Interface edits to a minibinder against a Glycomyces putative pterin-4-alpha-carbinolamine dehydratase

The binder covers a surface formed by two helices and their adjoining loops on the target, a putative pterin-4-alpha-carbinolamine dehydratase from Glycomyces. Leucines and alanines fill the middle of this surface, with polar side chains and exposed backbone around the edge. All structures and binding effects reported here are computed, and none is measured.

Target sequence: MSDQPLTEAEIELALSELPGWSHVDDRLERTWSFGGHLQALAAATAIGLLNEQRNHHSDLAVNYDKLTVATTTHSAGHKVSAKDIDLATAVSLLLD

Starting binder, 67 residues: QNFEVLNSLSKEMQEVLKEFVSLKDLRKKVDGHDEEAAAIILRMRELLIIMDDDGIDVKEAPKQYRQ

Computed backbone of the complex, before any changes:
Amino acid sequence: MSDQPLTEAEIELALSELPGWSHVDDRLERTWSFGGHLQALAAATAIGLLNEQRNHHSDLAVNYDKLTVATTTHSAGHKVSAKDIDLATAVSLLLD
Amino acid sequence: QNFEVLNSLSKEMQEVLKEFVSLKDLRKKVDGHDEEAAAIILRMRELLIIMDDDGIDVKEAPKQYRQ
């Protein structure tokens, strides 16, 4: 099982290449704003589909034209792992 | 040997990457057209999965394409 929690130093290094993402309460999280509600819903749906494909899930919150994504690894003791970094990277590539 | 298959997938992945980059630019242009931009996001997700399944480094490949 490669779902090992990352150290604080490893997380900070990864975050240096993930602008807009934060490590908060043992999760990586970021909020995007869109030009409308349908885009926020589409982004949430797209991320949900990515999560199912990768068998790694995140919390998604839509507030009208905003989407908040928060990700952690349950099998790492609800800590950030490489899977969360990979997911954050894919989400940023899609939405930025 | 599977050289022809591998070469075909490589050319197909180049077209996928080209579409992904083009759609990223288009989404920003049509940000005020919510329904159209929303559809583009969903199409970009499809392309992202195709590239990832083929082993393309999804973080680096779009940068290389743009020069």

Each mutant is made from, and compared with, the best design so far, called the reference. Edits are always to the binder, and the starting design is the first reference.

(1) When it comes to D31S, predicted binding gets much worse. Binder D31, in the loop before helix 3, hydrogen-bonds to the backbone of target G35, while its own backbone bonds to target Q39. The mutant has no reliable modelled pose, but the shorter, uncharged serine plausibly fails to hold this loop against the target. The edit is dropped.

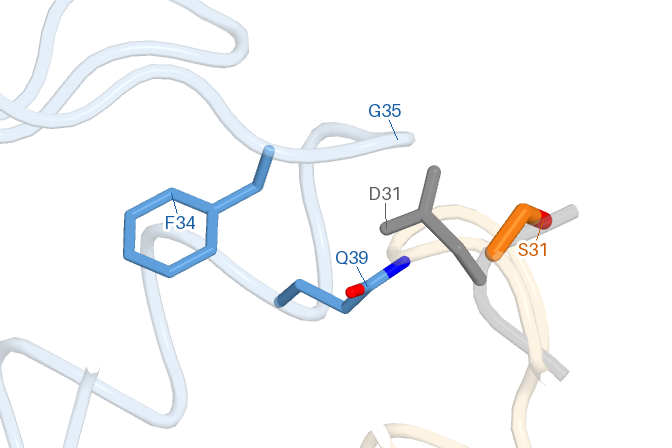
D31S laid onto the reference pose, with the old side chain in gray, the new one in orange and target F34, G35 and Q39 in blue. Here and below, any dashes link polar atoms that lie close in one sampled model; some don't hold up in repeat predictions, and the text doesn't count them.

(2) If we introduce A38D, we see far looser predicted binding. Binder A38 on helix 3 lies against target L38 and Q39. No dependable placement emerges for the mutant, which suggests that a larger, charged side chain is hard to accommodate where the helices meet. Alanine stays.

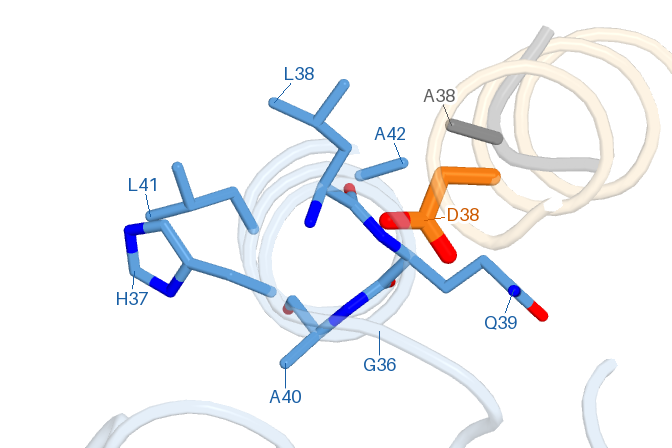
A38D superposed on the reference pose, beside target residues G36 through A42.

(3) After K24R, the binder is predicted to hold the target about as tightly as the reference does. Binder K24 on helix 2 hydrogen-bonds to the backbone of target L93 and D96, whereas arginine only grazes D96. These bonds near the end of the target chain appear to contribute little. The reference keeps lysine.

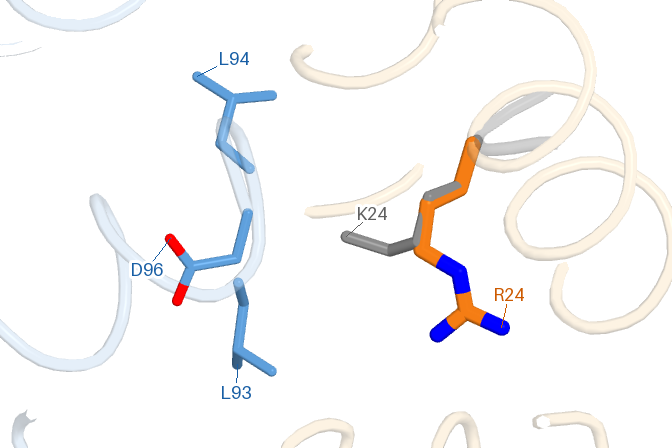
K24R with target L93, L94 and D96.

(4) The binder bearing L48D is expected to stick to the target far worse than the reference. Binder L48 on helix 3 rests on target L50 and L93, and the mutant cannot be positioned with confidence. The likely cost is stripping water from a carboxylate to place it among leucines. The edit is discarded.

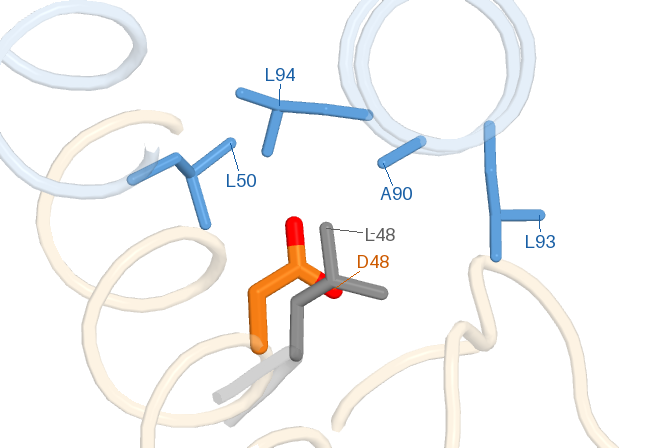
L48D overlaid on the reference pose, with target L50, A90, L93 and L94.

(5) For the R45V + D52E mutant, the modelled interface binds better. On binder helix 3, R45 lies across target A46, L49 and L50, while V45 contacts target A46, L50 and L94. Binder E52 retains the salt bridge that D52 makes with target R54. Elsewhere, binder L42 loses contact with target A46, and binder L48 with target L93. A compact nonpolar side chain probably suits this hydrophobic patch better than arginine, although neither edit is tested alone. Both are carried forward in the new reference.

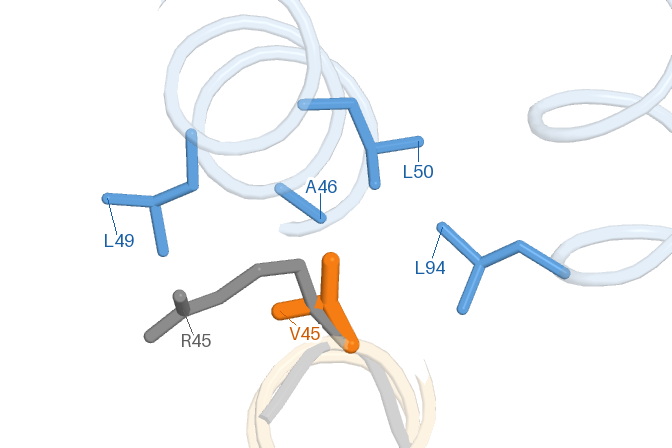
R45V with target A46, L49, L50 and L94.

(6) The predicted effect of P62V is an increase in binding. Binder P62 on helix 4 has no persistent target contact, and valine only brushes target L93, so the contacts explain little. Replacing proline, which lacks a backbone amide hydrogen, may stabilize the helix. The reference now carries R45V + D52E + P62V.

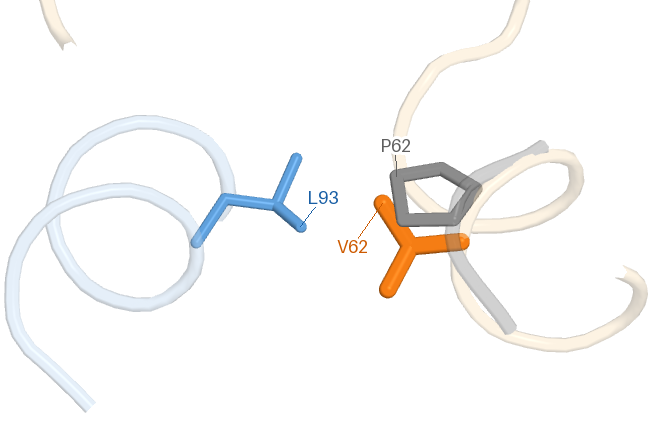
P62V with target L93.

(7) With A38E + E52S, computed binding gets worse. Binder E38 lies against target L38 and A42, where alanine meets L38 and Q39. Binder S52 gives up the salt bridge and scarcely reaches target Q53 and R54, and binder I49 loses its contact with target L50. Either an acid in the close space at binder position 38 or the loss of the charge pair could be responsible. Neither edit is kept.

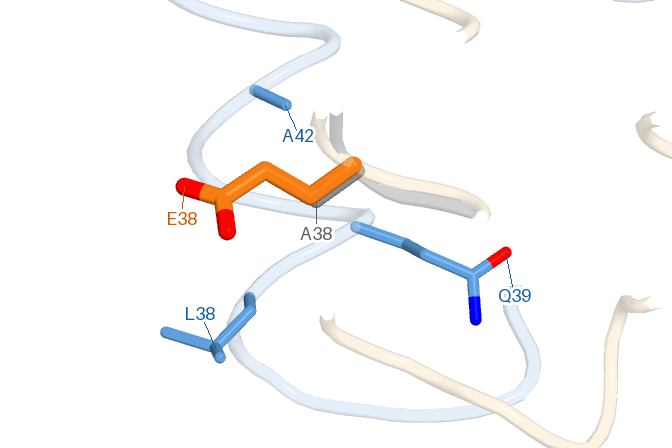
A38E with target L38, Q39 and A42.

(8) If we introduce D53S, predicted binding holds steady. Aspartate and serine at this position on binder helix 3 both hydrogen-bond to target Q53, so a small neutral polar group seems to serve as well as the charge. The reference is unchanged.

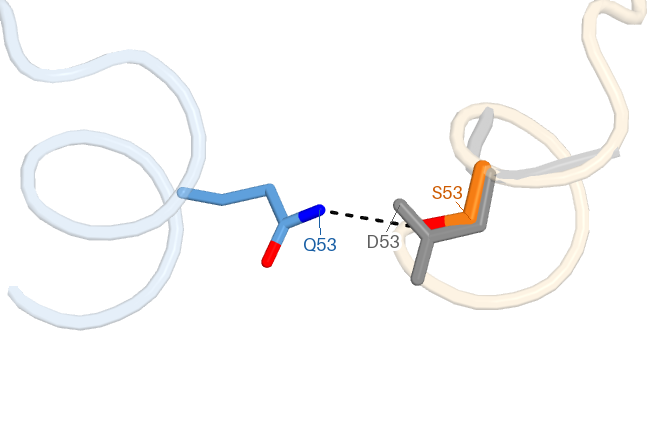
D53S with target Q53.

(9) After R27K + D34K, the binder is expected to hold the target far more loosely than the reference does. Binder R27 on helix 2 hydrogen-bonds to the backbone of target L95. Binder D34 on helix 3 sits against target G36 and L38, and bonds to the backbone of target H37, L38 and Q39 and to the Q39 side chain. These residues begin a helix, where free amide groups generally favor a negative charge, so lysine is probably a poor match. The mutant yields no trustworthy pose, however, and the two edits cannot be separated. Both are dropped.

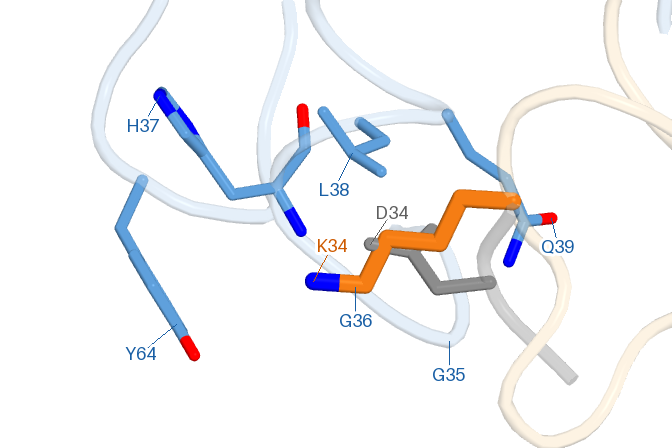
D34K placed on the reference pose, with target G35 through Q39 and Y64.

(10) The binder bearing K28R is predicted to stick about as well as the reference. Binder K28 on helix 2 makes only glancing contact with target L95 and D96, and arginine just reaches D96. An exchange that preserves charge at the rim apparently matters little, and it is not adopted.

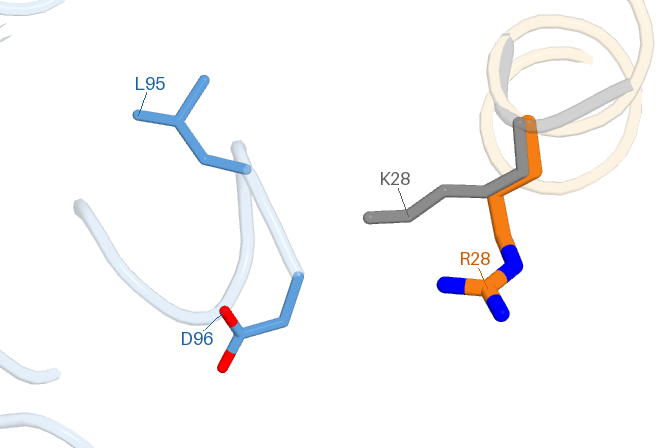
K28R with target L95 and D96.

(11) For the D34E + D53Q mutant, the interface is computed to bind far worse. In the reference, binder D34 caps the target helix at H37 to Q39, and binder D53 bonds to target Q53. The mutant's position on the target is uncertain. Since binder position 53 tolerates serine, suspicion falls on glutamate, which keeps the charge but may be too long for the cap. A contribution from D53Q is not excluded, and neither edit is retained.

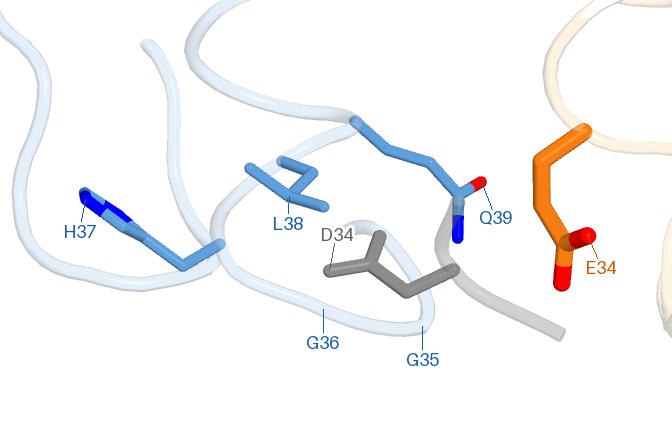
D34E laid onto the reference pose, with target G35 through Q39.

(12) The predicted effect of A38D, now made on the reference carrying R45V + D52E + P62V, is a large decrease in binding. In place of alanine's packing against target L38 and Q39, aspartate hydrogen-bonds to Q39 and contacts target A42. Binder H33 gains packing and a hydrogen bond at target G35, and binder R27 gains packing against target L95. However, binder D31 loses its bonds to target G35 and Q39, and binder D34 loses contact with target G36. The aspartate seems to displace the neighboring loop at a cost the new contacts do not repay. As with mutant 2, alanine stays.

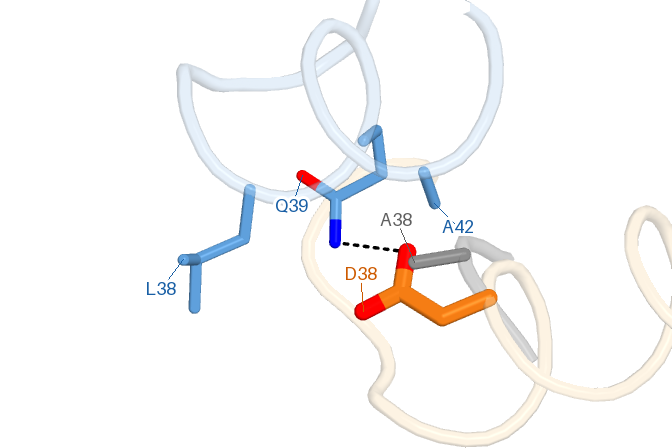
A38D with target L38, Q39 and A42.

(13) When it comes to D34L, modelled binding gets much worse. Leucine is branched like aspartate, but its side chain cannot accept hydrogen bonds from target H37, L38 and Q39. No reliable pose is obtained. This single edit isolates binder position 34 and suggests that its polar bonds matter more than its packing. The reference stands.

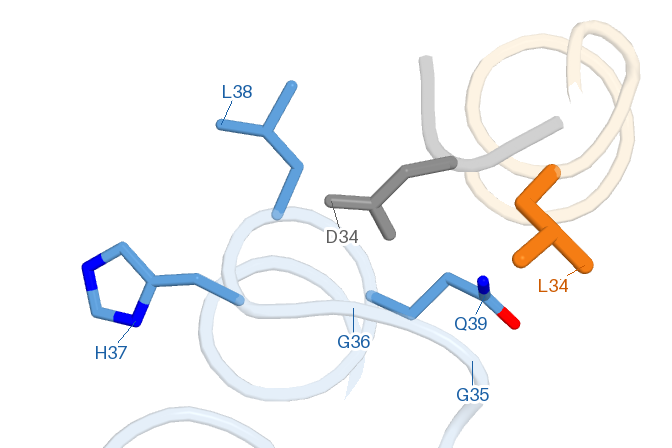
D34L superposed on the reference pose, with target G35 through Q39.

(14) If we introduce E35R, we see little change in predicted binding. Binder E35 on helix 3 leans on target L38, which arginine only skims. Tolerance of a charge reversal next to binder D34 suggests that the preference for an acid is very local. The edit is not carried forward.

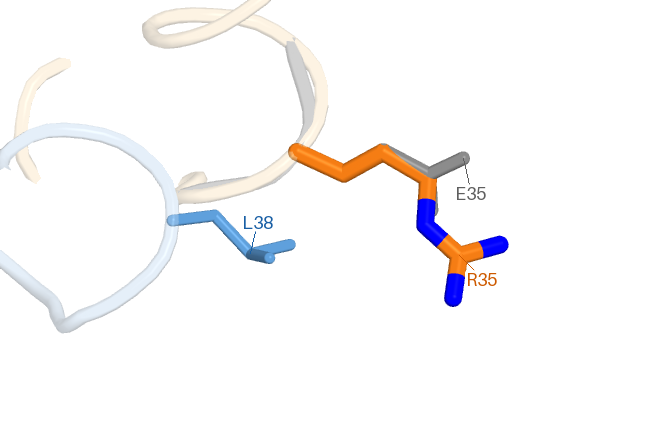
E35R with target L38.

(15) After I41V + L42A, the binder's predicted hold on the target is far looser than that of the reference. On helix 3, binder I41 fits against target F34, Q39 and A42, of which valine retains only A42. Binder L42 covers target A42 and T45, whereas alanine makes no lasting contact. Binder I49 also loses target L50. Shortening both side chains probably leaves the middle of the interface underfilled, though the share of each is unknown. Both edits are discarded.

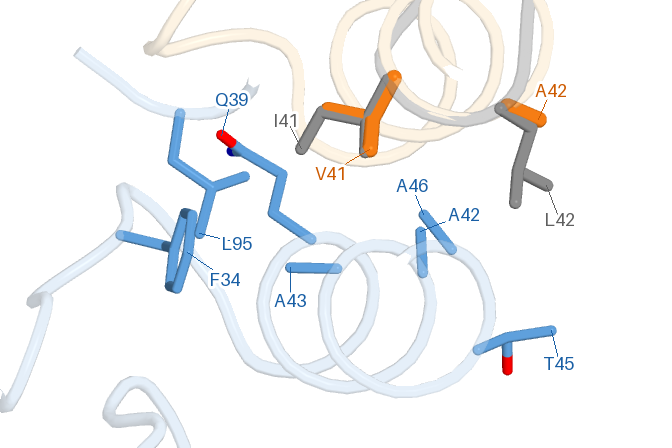
I41V + L42A with target F34, Q39, A42, A43, T45, A46 and L95.

(16) The binder bearing E52L is expected to stick about as well as the reference. Leucine replaces the salt bridge to target R54 with marginal contacts to target L50, Q53 and R54. The bridge thus appears dispensable, which points toward A38E as the liability in mutant 7, although E52S is not tested alone. Glutamate remains.

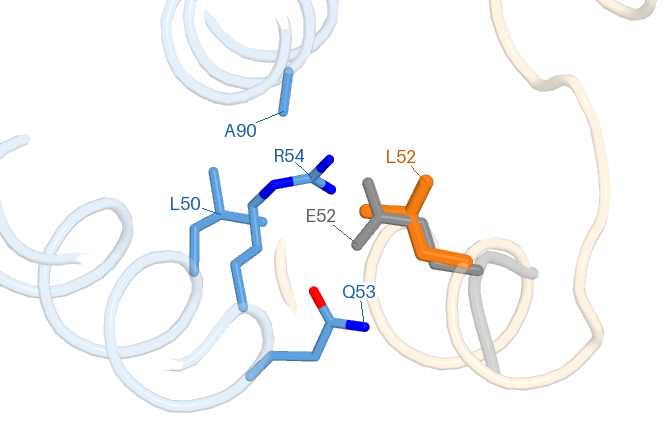
E52L with target L50, Q53, R54 and A90.

(17) For the D34Y mutant, the interface is predicted to bind far worse. No well-defined complex results. A bulky aromatic ring presumably cannot reproduce the close hydrogen bonding of binder D34 to the backbone of target H37 to Q39. Aspartate is kept.

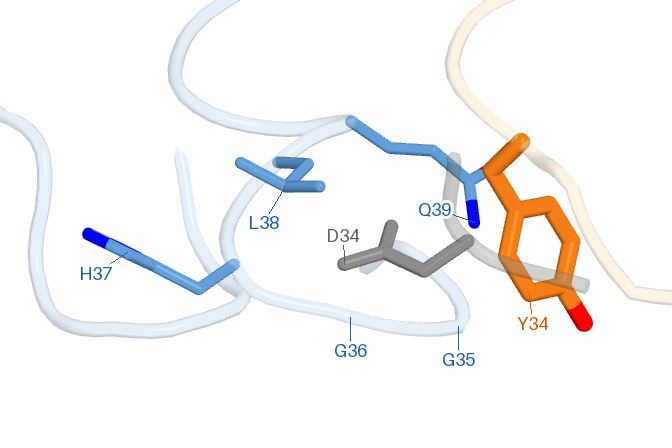
D34Y overlaid on the reference pose, with target G35 through Q39.

(18) The computed effect of I41Y is a large decrease in binding. Tyrosine keeps isoleucine's contacts with target F34 and A42, loses target Q39 and adds target A43, A46 and L95. Binder R27 gains contacts with target L95 and D96, and binder L48 with target L94. Yet, as in mutant 12, binder D31 loses its bonds to target G35 and Q39, and binder D34 no longer meets target G36. The ring may fit only by shifting the binder away from that loop. The edit is dropped.

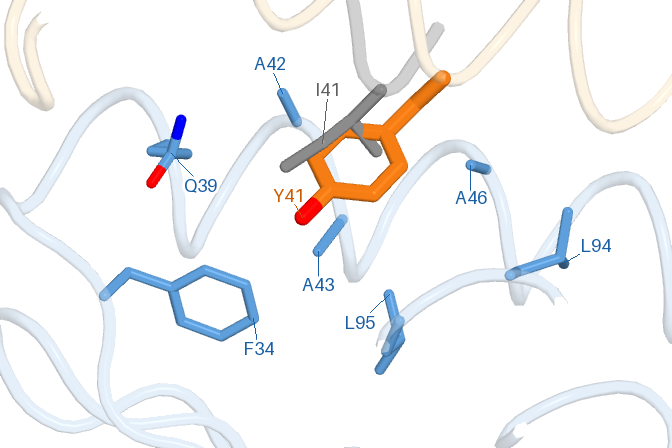
I41Y with target F34, Q39, A42, A43, A46, L94 and L95.

The best design overall is R45V + D52E + P62V. It is predicted to bind far better than the starting design, and its interface is modelled with confidence.

Final binder: QNFEVLNSLSKEMQEVLKEFVSLKDLRKKVDGHDEEAAAIILRMVELLIIMEDDGIDVKEAVKQYRQ

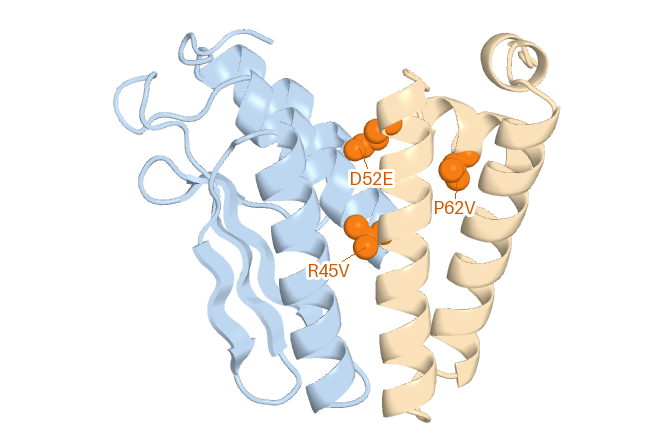
The whole final complex, with the target in pale blue, the binder in pale orange and the side chains changed by R45V + D52E + P62V as orange spheres.

Against this target, the predictions favor a precise polar anchor beside a closely fitted hydrophobic strip. The anchor is aspartate at binder positions 31 and 34, bonding to target G35 and the helix start at H37 to Q39. Every mutant replacing either one fares far worse. Along binder helix 3, the favored strip has a small alanine at 38, aliphatic side chains such as I41, L42 and L48, and a compact valine at 45, the last tested only together with E52. Valine is also preferred to proline at binder position 62.

Binder positions 24, 28, 35, 52 and 53 each tolerate the single substitution tried. The predictions argue against acids at binder positions 38 and 48, tyrosine at 41, and shrinking 41 and 42 together. They also disfavor gaining contacts elsewhere at the expense of the anchor.